Designing a minibinder against a cyanobacterial nucleotidyltransferase

Our target is a nucleotidyltransferase family protein from Cyanobacteriota.

Here is its sequence: MEASAQSLAHRDKVLAQLSQLKRTLAEQYAVDQIGIFGSVARGNVHAESDIDVVVHMQPDMLKRACLKAELETIFGCPVDVVRYWDGMNPYLKRRIDLEAVYV

And here is the minibinder we start from: SSLFEALANTMSKSLPTLTAGKKFYREQRARIERMKARGDPPEFVAQAERELARFGKRLAAFFARVEVFARKHFPGALPLVYQD

Modelled complex:
Amino acid sequence: MEASAQSLAHRDKVLAQLSQLKRTLAEQYAVDQIGIFGSVARGNVHAESDIDVVVHMQPDMLKRACLKAELETIFGCPVDVVRYWDGMNPYLKRRIDLEAVYV
Amino acid sequence: SSLFEALANTMSKSLPTLTAGKKFYREQRARIERMKARGDPPEFVAQAERELARFGKRLAAFFARVEVFARKHFPGALPLVYQD
């Protein structure tokens, strides 16, 4: 229970930091929406776990690579940045649809 | 002097971008190999390979621009441009 409460506090802190960055990231990387999914979003892990980030943006792997690197610097842990689009892997798409928390 | 500052700012943005791009390319290459190893459907593997190929072409073009710029204005930065 305490570990679960700590995991939810970690999630909320990540969301708060991401929310503070939202305008800058939208301008710099042309991101329409940004959120988290996976274990951090579910509240299943404590600090320093990998963060799964979902973005709605036009396809641009270089911008995505730079966004990933910037978020890793900010959060101090590995970050995976996934672009959401209609033709993506349908298993992954469904998981994001169920789990994502957008800021 | 202000021209030098503008050129230096360009280089200070370009090198981290190139570094992030090279790292991301390697990571996506490894991800594709893992998809193959676990038997993911061929259509998803093929899609990932096409996307990585397009990114690779864009990254190579960016590398060439950074190399030309560094050679012209900051030759001391060339080792960092070539760094893997």

Every structure and binding outcome that follows is predicted by a computational model, not measured.

In round one we make two substitutions, P16K/K23R, and the design is far more likely to bind, by the model. Both sit in the binder's first helix. Position 23 keeps its salt bridge to target E72 and stays near the similarly charged target K68, while position 16 has no lasting contact before or after. The contacts therefore don't explain the gain, though removing a proline, which interrupts helical hydrogen bonding, may steady the helix. This variant becomes the parent sequence, the one we build on and compare against.

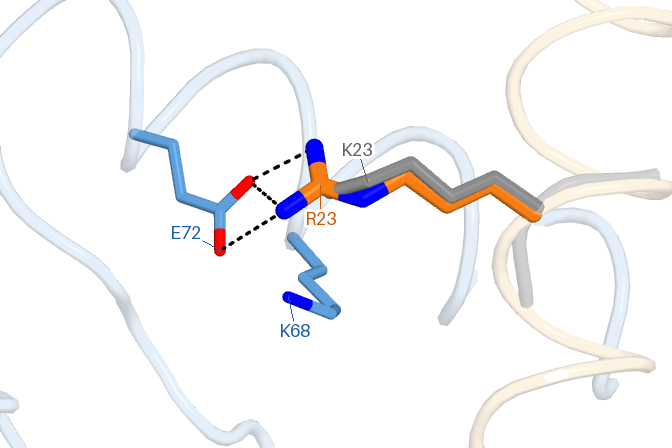
Here is K23R, with the old side chain in gray, the new one in orange, and target K68 and E72 in blue. Here and below, any dashes link polar atoms that lie close in one sampled model; the text goes by what most predictions agree on, which may be fewer bonds.

Round two is R23K/V68A, which is expected to make little difference. Lysine pairs with target E72 as arginine does, and binder position 68, in the second helix, has no regular partner as valine or alanine. This hints that P16K matters more than K23R, although neither is tested alone. We keep the parent sequence.

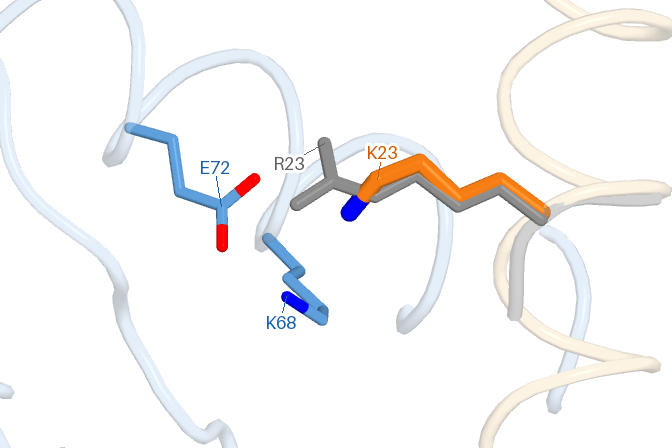
R23K appears beside target K68 and E72.

For round three, we try F55K in the second helix. By the model, binding becomes far less likely. The phenylalanine rests against target M61 and L62, and with lysine there the binder can't be placed reliably. Plausibly, we are giving up a hydrophobic contact while bringing a positive charge near target R64.

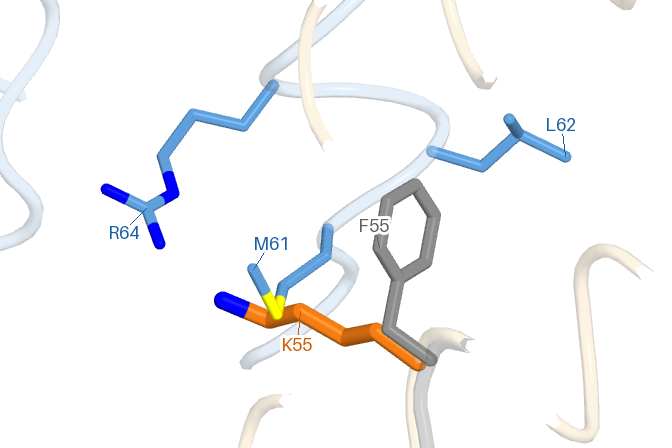
F55K is laid onto the parent's pose, near target M61, L62 and R64.

Round four combines F24I/F55V, and the pair is expected to hurt badly. In the parent sequence, F24 reaches from the first helix to target M61, A65 and K68, while F55 covers target M61 and L62. The variant yields no trustworthy complex. These smaller side chains, branched near the backbone, may fall short of the target or suit a helix less well, but we can't separate their effects.

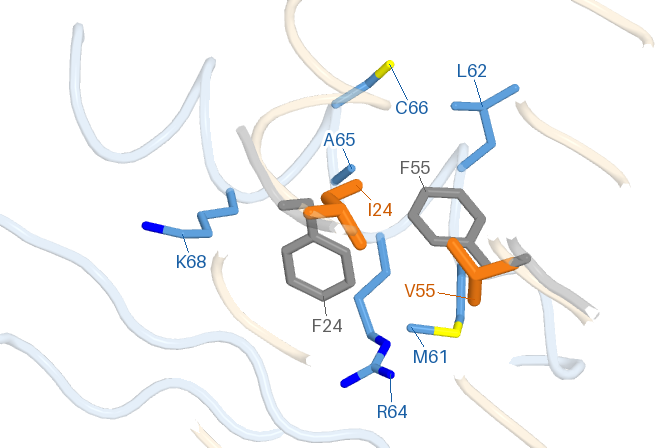
F24I/F55V is overlaid on the parent's pose, with target M61, L62, A65 and K68 among its neighbors.

With E27H/D40I in round five, the model makes the design much less likely to bind. E27, in the first helix, forms a salt bridge with target K68, whereas histidine lies against target D80 instead. The bridge from binder R58 to target D60 also disappears. Position 40, in a binder loop, has no stable contact either way. The lost charge pairs are a reasonable explanation, though the loop substitution could contribute.

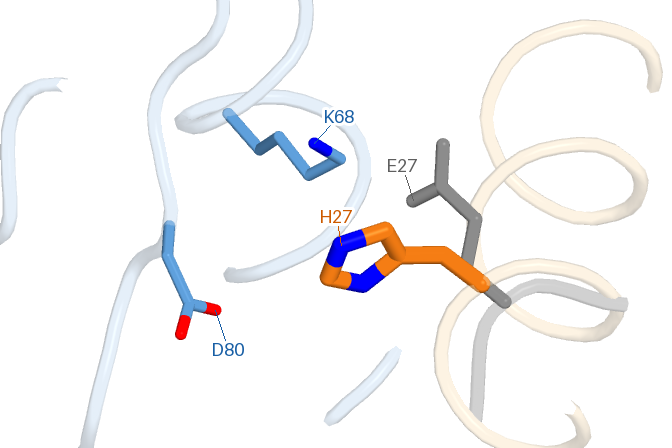
We see E27H with target K68 and D80.

Round six makes one substitution in the first helix, A20T, and it is expected to hurt a great deal. Alanine sits against target C66. Threonine touches both target A65 and C66, and binder R23 is no longer near target K68. That sounds favorable, so the contacts alone don't account for the result. Perhaps the helices lie so close here that a branched, polar side chain spoils the fit.

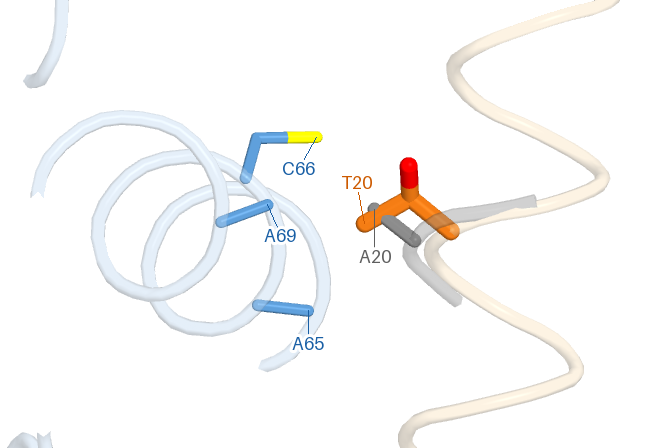
A20T is shown facing target A65, C66 and A69.

In round seven, A53K/F55E makes the design more likely to bind, by the model. Both are in the second helix, where position 53 holds no contact before or after. Glutamate at 55 still touches target M61, gives up target L62 and forms a salt bridge with target R64. Elsewhere, binder A20 picks up target A65, binder Q47 hydrogen bonds to the backbone of target G87, and binder R58 loses its bridge to target D60. The nearby arginine could explain why glutamate fares so differently from lysine at 55, but A53K may share the credit. Both substitutions enter the parent sequence.

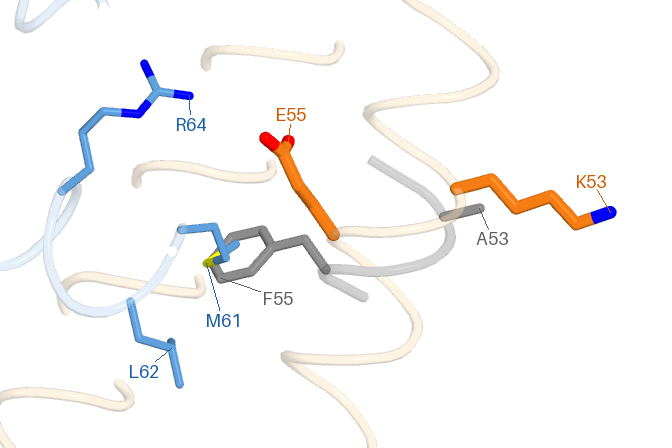
A53K/F55E is drawn with target M61, L62 and R64.

Round eight, Q47Y, is expected to hurt. The glutamine, in the second helix, has that hydrogen bond to the target's G87 backbone, while tyrosine only grazes target W85. The rigid ring seems to find no useful seat on this target loop.

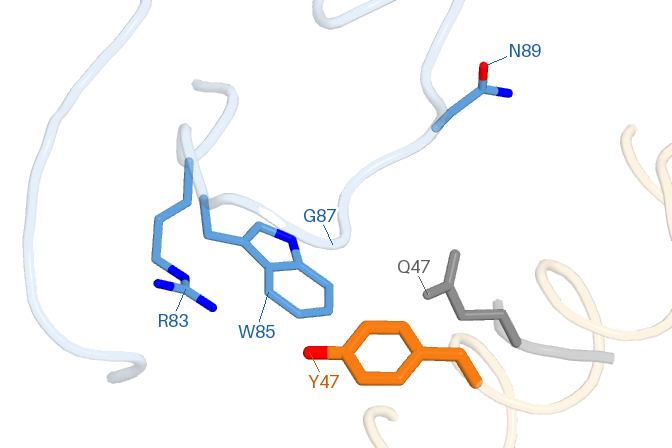
Q47Y appears alongside target R83, W85, G87 and N89.

Round nine brings A20W/R23H, and the model rates binding as far less likely. The parent has A20 tucked against target A65 and C66, and R23 paired with target E72. For the variant, no dependable arrangement emerges. Tryptophan is probably too bulky for the alanine's space, and mostly neutral histidine is a poor replacement in a salt bridge, so either could be responsible.

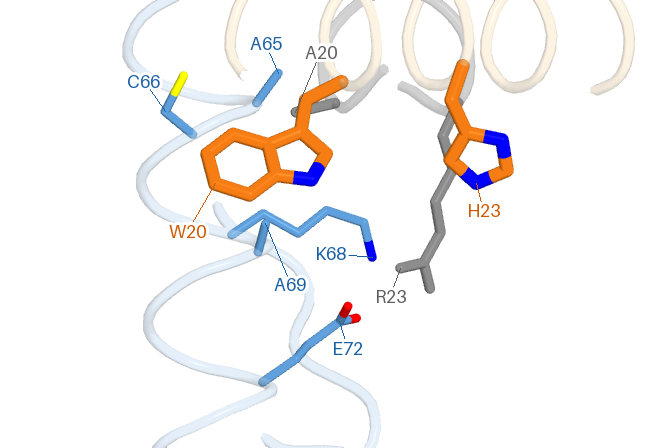
Here is A20W/R23H with target A65, C66, K68, A69 and E72.

In round ten we try Q47M, which leaves the design about as likely to bind, by the model. Methionine can't keep the hydrogen bond and merely brushes target G87. So that bond looks dispensable, and tyrosine's trouble may have more to do with shape. The parent sequence keeps glutamine.

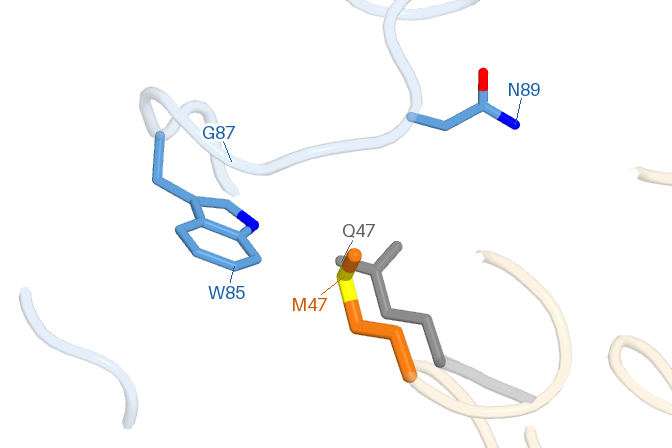
Q47M is shown near target W85, G87 and N89.

Round eleven is F24H, and it is expected to hurt severely. In the current parent sequence, F24 lies across target R64, A65 and K68. With histidine, the model can't settle on a placement. Arginine and lysine have long hydrocarbon stems, which together with the alanine probably offer a greasy surface better suited to phenylalanine than to a smaller, polar ring.

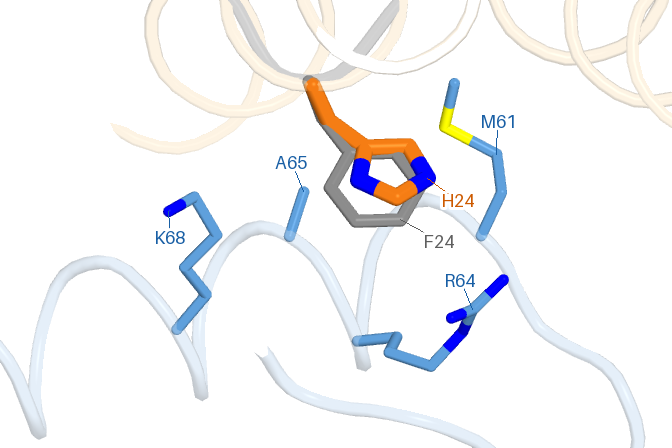
F24H is superimposed on the parent's pose, beside target M61, R64, A65 and K68.

Round twelve changes the second helix with E55I/R58E, and the design is less likely to bind, by the model. Isoleucine keeps contact with target M61 but can't pair with target R64, which binder E51 takes over. Binder R58 hydrogen bonds to the backbone of target P59. Its glutamate replacement bonds to the backbone of target M61 and leans on that residue, but also comes close to target D60. Repulsion between the two acids is a plausible cost, though the isoleucine may matter too.

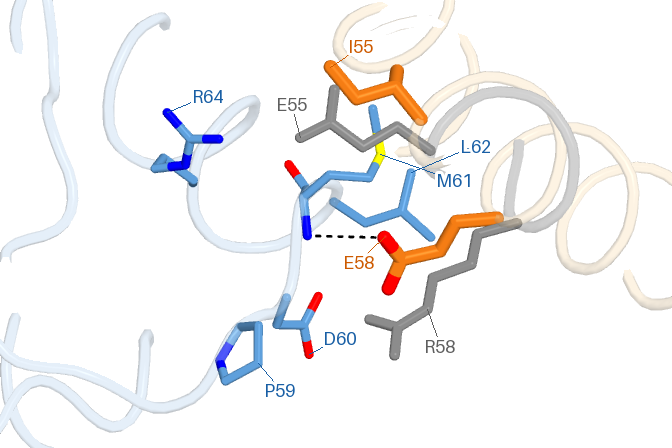
E55I/R58E is drawn with target P59, D60, M61, L62 and R64.

E51D, in round thirteen, is expected to hurt. This second-helix glutamate only skims target W85, and the shorter aspartate has no consistent partner. Binder Q47 loses its bond to target G87, while binder L59 gains contact with target M61. These shifts don't clearly explain the outcome, although reach may count at position 51.

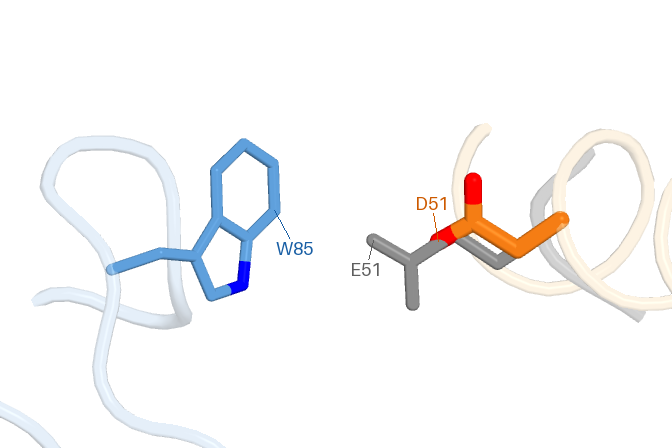
We see E51D next to target W85.

Round fourteen is E55N, and the model finds this design more likely to bind. Asparagine stays against target M61 and gives up the salt bridge to target R64. Binder E51 now makes that bridge, and binder R58 settles onto target M61 and L62. It seems that a compact, neutral residue at 55 lets its neighbors take up better positions. We carry N55 into the parent sequence.

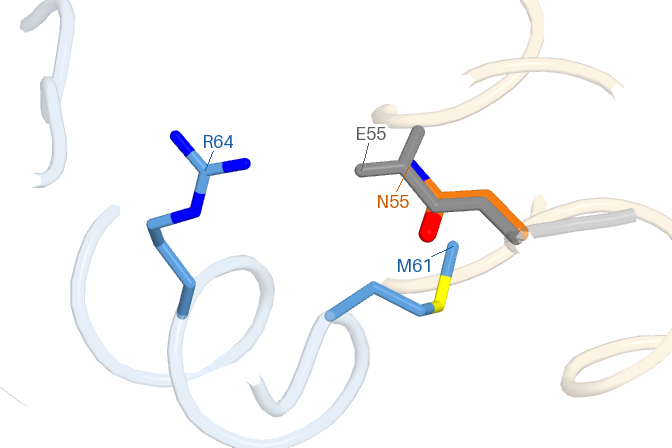
E55N appears with target M61 and R64.

For round fifteen we make E27Q/R58G, a pair expected to hurt. At binder position 27, the salt bridge to target K68 becomes a hydrogen bond. Glycine at 58 loses the contacts with target M61 and L62, although binder F24 and L59 now reach that methionine, and binder R23 is no longer close to target K68. Lost charge pairing, lost packing and glycine's tendency to loosen helices could each play a part.

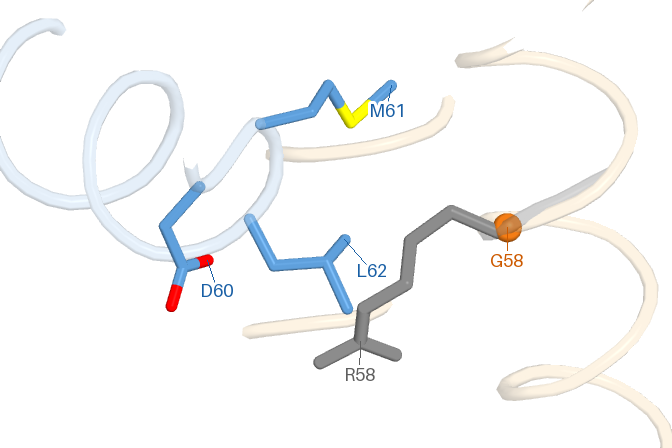
R58G is shown with target D60, M61 and L62.

Round sixteen, A20I/N55T, leaves the design far less likely to bind, by the model. In the parent sequence, A20 fits against target A65 and C66, and N55 against target M61, but the variant's placement is too uncertain to read contacts from. Crowding at position 20 would agree with the threonine and tryptophan variants there, though we can't exclude an effect from position 55.

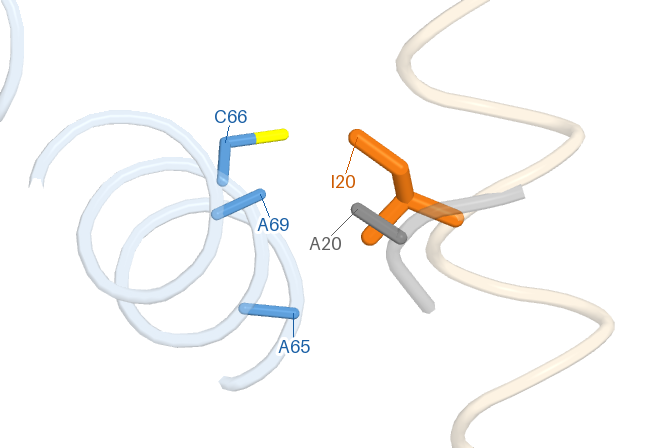
Here is A20I opposite target A65, C66 and A69.

In round seventeen, F24G/R58K is expected to hurt greatly. Glycine keeps none of the phenylalanine's contacts with target R64, A65 and K68, and lysine at 58 leaves target M61 and L62 for a faint touch on target P59. The whole binder shifts, so that its R31 loses a salt bridge to target D80, its F44 leaves target N89, and its Q47 releases target G87. Losing the ring as an anchor would fit the other results at 24, but R58K isn't tested separately.

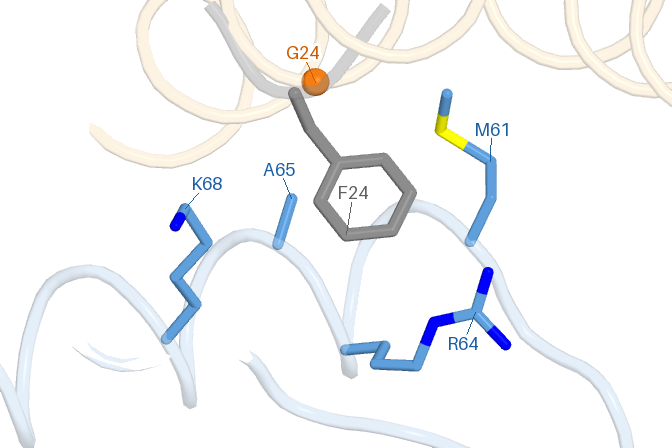
F24G is drawn beside target M61, R64, A65 and K68.

Round eighteen tries F24W, and binding is much less likely, by the model. Tryptophan retains target R64, A65 and K68 and adds target M61 and V81. Meanwhile, binder E51 loses its bridge to target R64, and binder R58 comes off target M61 and L62. The larger ring appears to gain its contacts at the expense of the second helix.

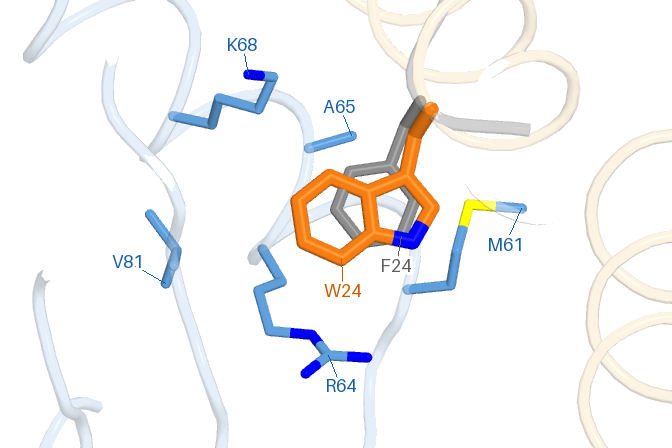
F24W appears among target M61, R64, A65, K68 and V81.

Round nineteen revisits Q47M, now with binder N55 in place, and it is expected neither to help nor to hurt. Methionine trades the hydrogen bond to target G87 for packing against target N89. Either flexible side chain seems acceptable beside this loop, and the parent sequence stays as it is.

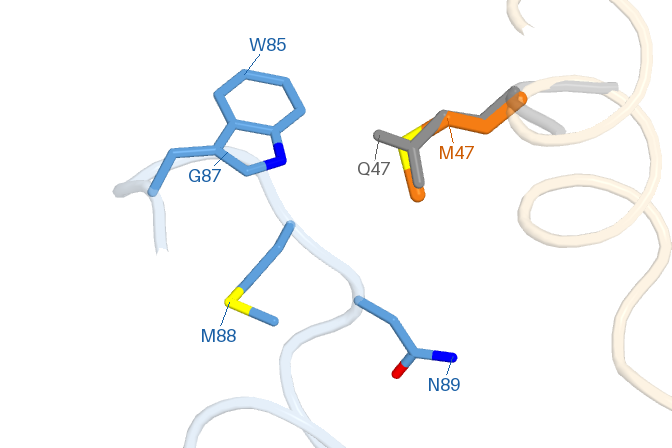
We see Q47M with target W85, G87, M88 and N89.

The best design overall is the one from round fourteen, carrying P16K/K23R/A53K/F55N relative to the start. By the model, it is far more likely to bind than the starting design, and its interface is predicted with confidence.

Here is its sequence: SSLFEALANTMSKSLKTLTAGKRFYREQRARIERMKARGDPPEFVAQAERELKRNGKRLAAFFARVEVFARKHFPGALPLVYQD

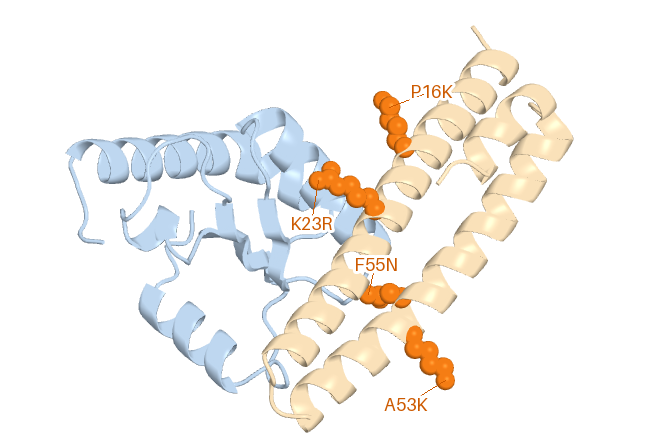
The whole final complex has the target in pale blue, the binder in pale orange, and the side chains that differ from the start as orange spheres.

So what does this target want from a binder? The predictions favor a first helix that fits closely against the target helix bearing M61 through E72. Binder T17 meets target L62 and C66, and beside it the model prefers a small alanine at 20 and a phenylalanine at 24. Every variant tried that enlarges the alanine or replaces that ring is expected to hurt badly. Around this core, the favored design matches charges, with arginine or lysine at 23 for target E72, glutamate at 27 for target K68, and arginine at 31 for target D80. Proline at 16 is probably best avoided.

On the binder's second helix, the predictions favor glutamate over aspartate at 51, where it can reach target R64, along with asparagine at 55 against target M61 and arginine at 58 over target M61 and L62. Binder F62 also meets target L62, and binder F44 rests on target N89, P90 and Y91, though neither phenylalanine is varied here. Position 47 accepts flexible glutamine or methionine more readily than tyrosine. The predictions discourage lysine at 55 near target R64, possibly an acid at 58 near target D60, and extra bulk in the core, even when it touches more of the target.